The target is a BrnT family toxin from Cyanophyceae.

Target sequence: MFPLQKEAEMVFFDPLAIHDLDPGCITEERFIAVGMGNMGSLLVVIYTLRGEVIRLISARRATKQERKTYEKGI

Starting nanobody, numbered sequentially along the chain: EVQLVESGGGLVEAGGSLRLSCVASGLSSSVVFMAWFRQVPGQEREFVSHIIWNGNRAYYADSVKGRFTISRDNAKNAMYLQMNELKPDDTAVYYCAALDPAKAETSDGELELFWGQGTQVTVSS

The two are predicted to dock like this:
Amino acid sequence: MFPLQKEAEMVFFDPLAIHDLDPGCITEERFIAVGMGNMGSLLVVIYTLRGEVIRLISARRATKQERKTYEKGI
Amino acid sequence: EVQLVESGGGLVEAGGSLRLSCVASGLSSSVVFMAWFRQVPGQEREFVSHIIWNGNRAYYADSVKGRFTISRDNAKNAMYLQMNELKPDDTAVYYCAALDPAKAETSDGELELFWGQGTQVTVSS
């Protein structure tokens, strides 16, 4: 379990979340989700496909610039 | 019960086109995305494309950008992959997948994906 894991799981319920490929990972495909957690924070969640499930790798609060990007997509 | 059924695979010459379909049943209104993955025997499944169910934003792996187009039909809970300019390297079993948090089991940082049985695409040179 990593910090913010439970809040990060709720990002997948945000219909406005931005999902993209993580271009910096060459050893496995990783994905980035930027979306709202259940405690009102905008999070950046890294996740990957492991076997046949989505595995959350890490989460952090979004930066000011990432929040601007999320808000422009609304 | 969530079920995903792929169709449209087959044998095609290099440079040709195929259109894959995935028809879903049992998905909730909370579905996040549907996706295409592909797998060559002995290798891990590779992301091909996904479409975010709200807003119709589509994303593609670099290897297929410009050649493949993902689309959907909300009324039928169906997703399509138009594959143009096919190359021998595109040969694989193609799987449809869906992320539906309302149906999925979630435990300790893992979210269940729902998968179809796969459809074979073979591109000859």

All structures and binding outcomes here were computed, and none were measured.

## Trial 1: G109R and L113I

In the binder's CDR3, Gly109 hydrogen-bonded through its backbone to target Glu9 and Leu56, while Leu113 lay against target Ile54. The pair was predicted to compromise binding. The variant could not be placed reliably on the target. Arginine may have been too bulky for a position held so close by its backbone.

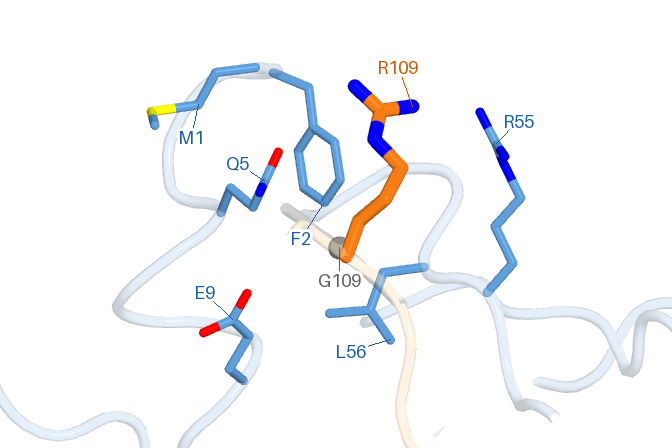
G109R near target Glu9, Arg55 and Leu56, with the old side chain gray, the new one orange and target residues blue. The close-ups each come from a single predicted structure, whose polar contacts are dashed; a bond that most other predictions lack is treated as absent in the text.

## Trial 2: P101L and E112G

In CDR3, Pro101 rested on target Phe12 and Phe13, and Glu112 grazed target Val53. The variant was predicted to be far less able to bind. No dependable bound structure emerged. Removing a proline and adding a glycine could both have loosened the loop.

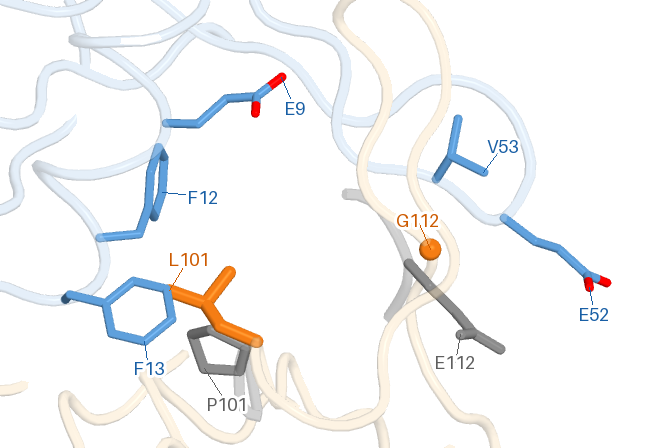
P101L and E112G near target Phe12, Phe13 and Val53.

## Trial 3: T106L and L111F

In CDR3, Thr106 touched target Glu9, while Leu111 contacted target Phe12 and Leu56 and shared a backbone hydrogen bond with Ile54. The resulting binder was modelled as tighter, and it became the working design. Leu106 stayed against Glu9, Phe111 kept the leucine's contacts and added Phe13, and binder Asp108 gained a hydrogen bond to target Gln5. The ring probably filled the hydrophobic patch better, though either mutation could have contributed.

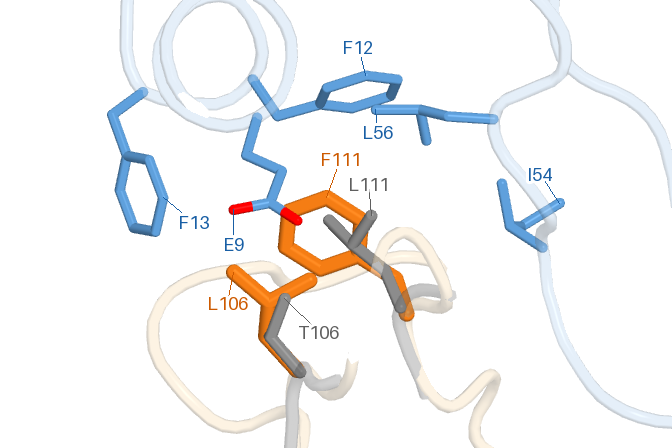
L111F and T106L with target Glu9, Phe12, Phe13, Ile54 and Leu56.

## Trial 4: N54F and D108I

Asn54 in CDR2 hydrogen-bonded to the backbone of target Pro15, and Asp108 in CDR3 to target Gln5. The predicted result was a setback. Phe54 leaned on Pro15, but Ile108 only brushed target Met1, Gln5 and Glu9. The nonpolar replacements apparently did not repay two lost hydrogen bonds.

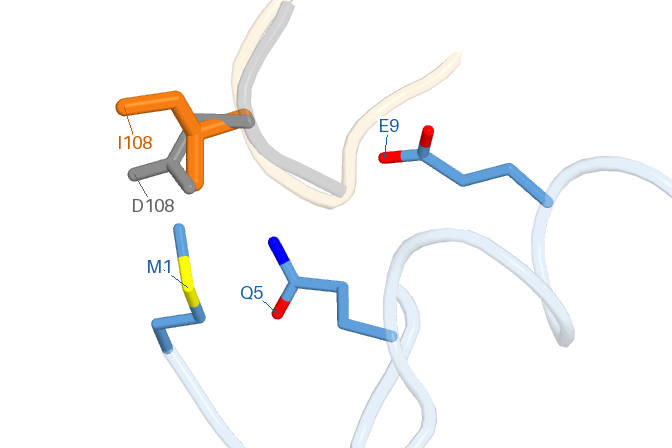
D108I beside target Met1, Gln5 and Glu9.

## Trial 5: E110W and L113N

Glu110 in CDR3 lay against target Val53 and formed a salt bridge with Arg55, while Leu113 covered target Ile54. These mutations appeared to compromise predicted binding severely. The complex could not be modelled with confidence. Removing a charge pair while putting a polar group against Ile54 was a plausible cause.

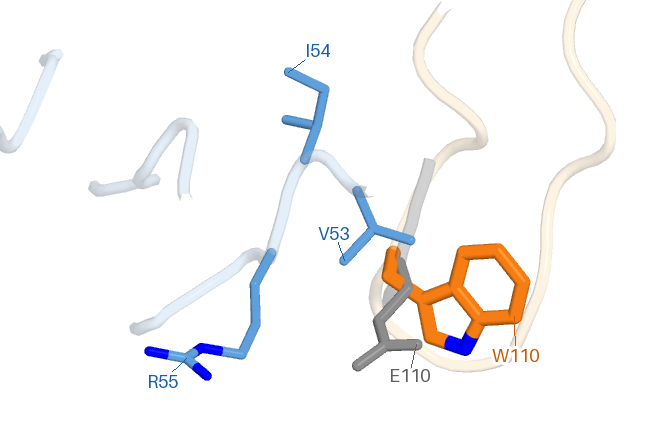
E110W beside target Val53, Ile54 and Arg55.

## Trial 6: G109V

This mutation alone replaced the glycine whose backbone bonded to target Glu9 and Leu56. The variant was expected to be less able to bind. Val109 kept the Leu56 bond and touched target Phe2, Gln5 and Arg55, but the Glu9 bond disappeared, as did binder Phe111's contact with Leu56. Together with trial 1, this suggested that a side chain here disturbs the loop's fit, even when it adds contacts.

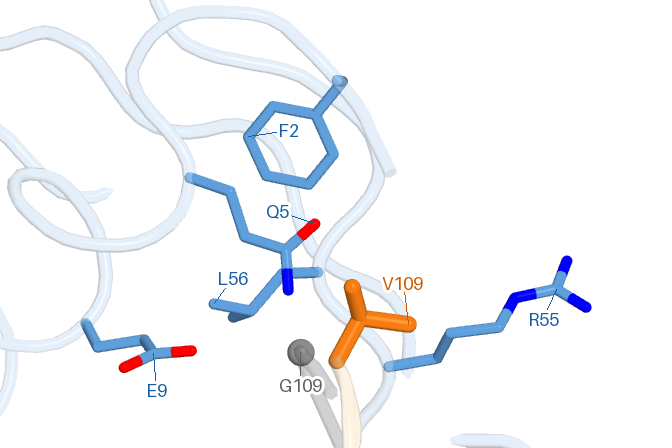
G109V among target Phe2, Gln5, Glu9, Arg55 and Leu56.

## Trial 7: L99I and L113F

Leu99 in CDR3 now touched target Phe12 and Ile54, and Leu113 also met Ile54. The resulting binder was modelled as far looser than the working design. Ile99 lost Phe12, while Phe113 left Ile54 for target Leu49, Glu52 and Val53. Binder framework residues Arg45 and Trp115 each lost an interaction with Glu52, so the larger ring may have crowded that edge.

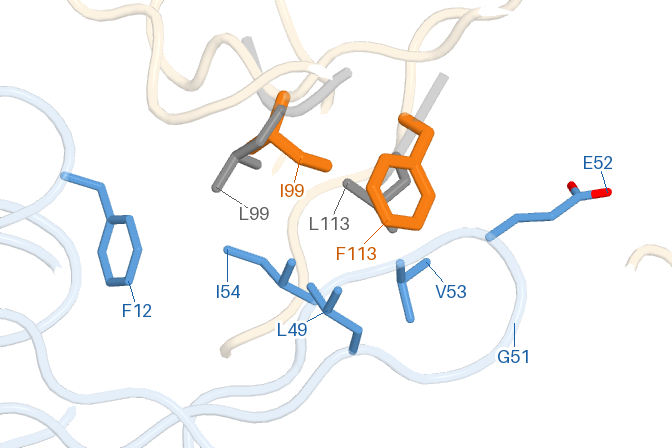
L113F and L99I with target Phe12, Leu49, Glu52, Val53 and Ile54.

## Trial 8: L106N and E110K

Binder Leu106 rested on target Glu9, and Glu110 paired with target Arg55. The prediction was a step backward. Asn106 scarcely reached Glu9, and Lys110 set a positive charge beside Arg55. Repulsion in place of a salt bridge was a likely cost, alongside the thinner packing.

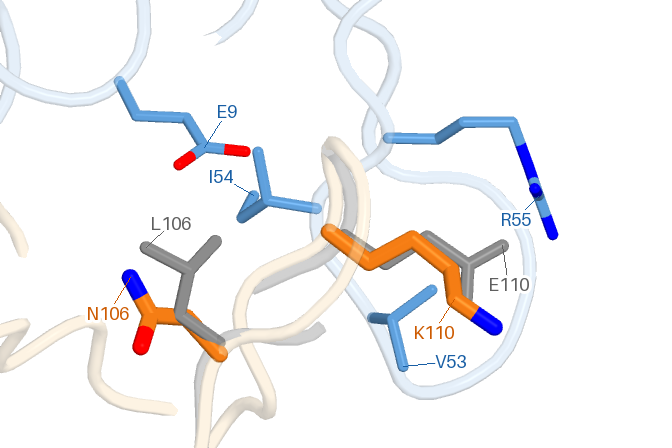
E110K and L106N near target Glu9 and Arg55.

## Trial 9: L99V and L113N

Both binder leucines contacted target Ile54, and Leu99 also reached Phe12. The mutations were predicted to weaken binding greatly. No trustworthy placement was found. A shorter side chain and a polar one probably left the surface around Ile54 poorly covered.

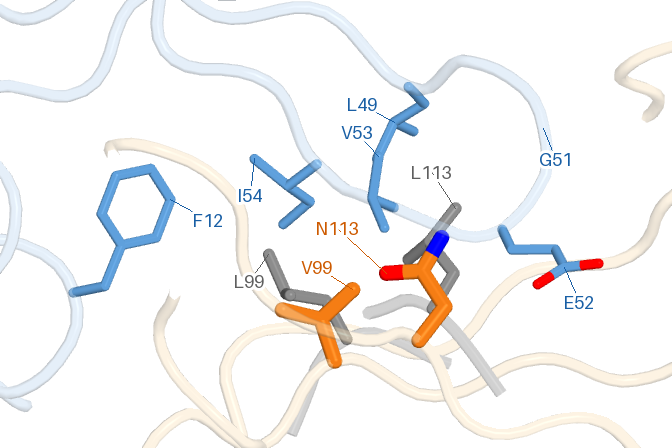
L113N and L99V near target Phe12 and Ile54.

## Trial 10: R57N and L99I

Arg57 in CDR2 skimmed target Ile18, while Leu99 spanned target Phe12 and Ile54. The variant was computed to be less able to bind. Asn57 found no lasting partner, Ile99 again lost Phe12, and the framework's contacts with target Glu52 shifted. Isoleucine branches close to the backbone and seemed unable to match leucine's reach, although it was never tried alone.

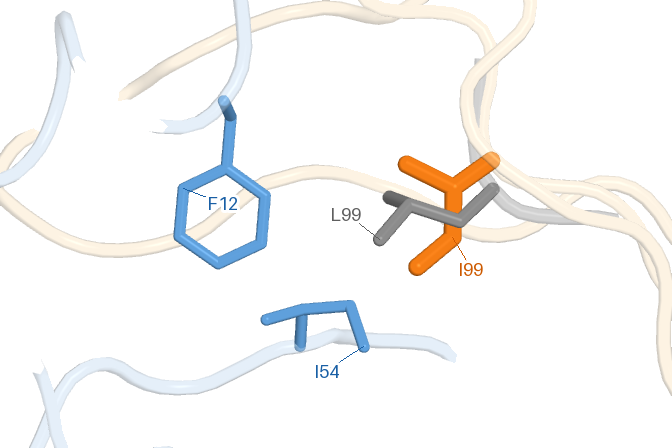
L99I with target Phe12 and Ile54.

## Trial 11: D108V and F111M

Binder Asp108 hydrogen-bonded to target Gln5, and the ring of Phe111 met target Phe12, Phe13 and Leu56. The resulting binder was predicted to be looser than the working design. Val108 lost the hydrogen bond. Met111 kept its backbone bond to target Ile54 but packed only against Phe12, suggesting that a slender chain covered this patch less well than a ring.

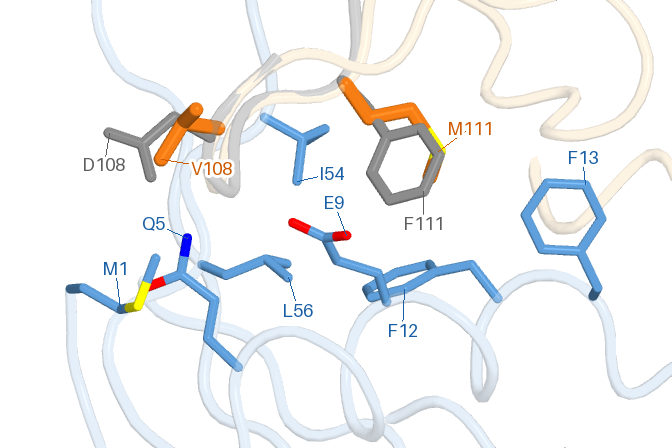
F111M and D108V with target Gln5, Phe12, Phe13 and Leu56.

## Trial 12: A102F

Ala102 in CDR3 made only glancing contact with target Phe13. The mutation was a predicted improvement and was carried forward. Phe102 settled against Phe13, and binder Arg57 gained a salt bridge with target Asp20, while binder Phe47 lost target Phe31. That bridge had also appeared in weaker variants, so the new aromatic contact was the likelier explanation.

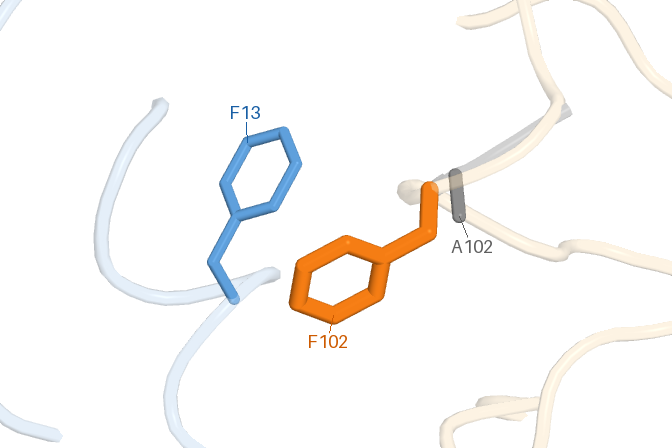
A102F beside target Phe13.

## Trial 13: L106K and E110D

Binder Leu106 lay against target Glu9, while Glu110 contacted target Val53 and Arg55. The pair appeared to reduce modelled binding. Asp110 preserved both contacts and the salt bridge, but Lys106 hardly met Glu9 despite their opposite charges, and binder Asp108 now bonded to target Gln5 through its backbone instead. As in trial 8, losing leucine's packing may have mattered.

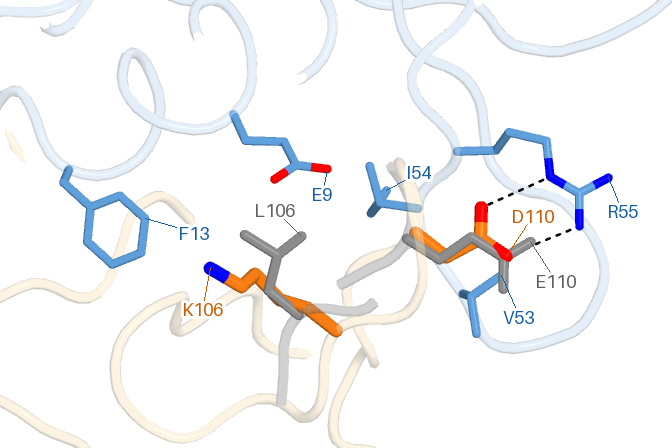
E110D and L106K with target Glu9, Val53 and Arg55.

## Trial 14: L99F and E112D

Binder Leu99 touched target Phe12 and Ile54, whereas Glu112 had no consistent partner. The variant was predicted to be better able to bind, and it became the working design. Phe99 retained both contacts and added target Tyr47, while Asp112 merely grazed Val53. Elsewhere, binder Phe33 and Ile52 gained target Phe31, though Ile52 left His19. Fuller hydrophobic packing at 99 was a plausible reason, but the two mutations were not separated.

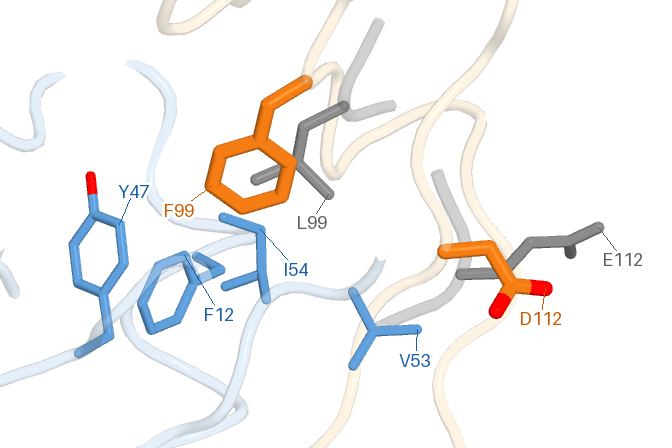
L99F and E112D with target Phe12, Tyr47, Val53 and Ile54.

## Trial 15: I52L and G55T

In CDR2, Ile52 rested on target Phe31, and Gly55 had no regular contact. The resulting binder was modelled as about as tight as the working design, which was retained. Leu52 kept Phe31 and added target Asp20 and Leu21, while Thr55 remained unengaged. The contacts did not explain the lack of gain.

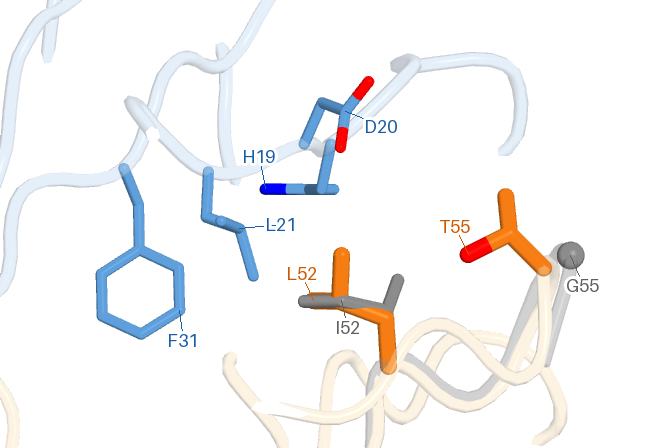
I52L and G55T near target Asp20, Leu21 and Phe31.

## Trial 16: I52L and N56G

Binder Ile52 again started against target Phe31, while Asn56 in CDR2 had no stable partner. The change was predicted to be roughly neutral and was not kept. Leu52 touched target Asp20 and Phe31, and Gly56 made no lasting contact. Position 52 seemed to accept either aliphatic side chain.

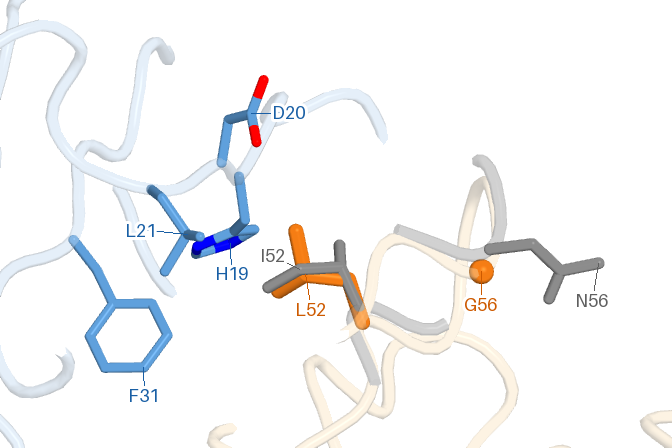
I52L and N56G near target Asp20 and Phe31.

## What the predictions favored

The best design came from trial 14 and carried L99F, A102F, T106L, L111F and E112D. It had a confidently modelled interface and was predicted to bind far better than the starting nanobody.

Final sequence: EVQLVESGGGLVEAGGSLRLSCVASGLSSSVVFMAWFRQVPGQEREFVSHIIWNGNRAYYADSVKGRFTISRDNAKNAMYLQMNELKPDDTAVYYCAAFDPFKAELSDGEFDLFWGQGTQVTVSS

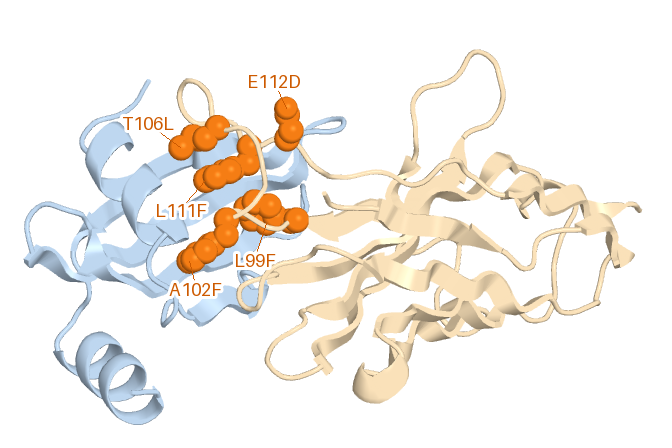
The final complex, with the target pale blue, the binder pale orange and side chains that differ from the start shown as orange spheres.

The predictions favored broad hydrophobic coverage of target Phe12, Phe13, Tyr47, Ile54 and Leu56 by CDR3. Phenylalanines at binder positions 99, 102 and 111 supplied much of it, supported by Pro101, Leu106 and Leu113. Of the gains, only Phe102 was isolated.

Around that core, they favored glycine at binder position 109, backbone bonds from 109 and 111 to the target strand, Asp108 facing target Gln5, and an acidic residue at 110 beside target Arg55, although that salt bridge was absent from the final model. Binder Arg45 and Arg57 paired with target Glu52 and Asp20, while Phe33 and Ile52 covered target Phe31.

The predictions argued most directly against a side chain at binder position 109. Paired mutations also cautioned against valine or isoleucine at 99, polar residues at 106, nonpolar ones at 108, lysine or tryptophan at 110, methionine at 111, and replacing Pro101 or Leu113.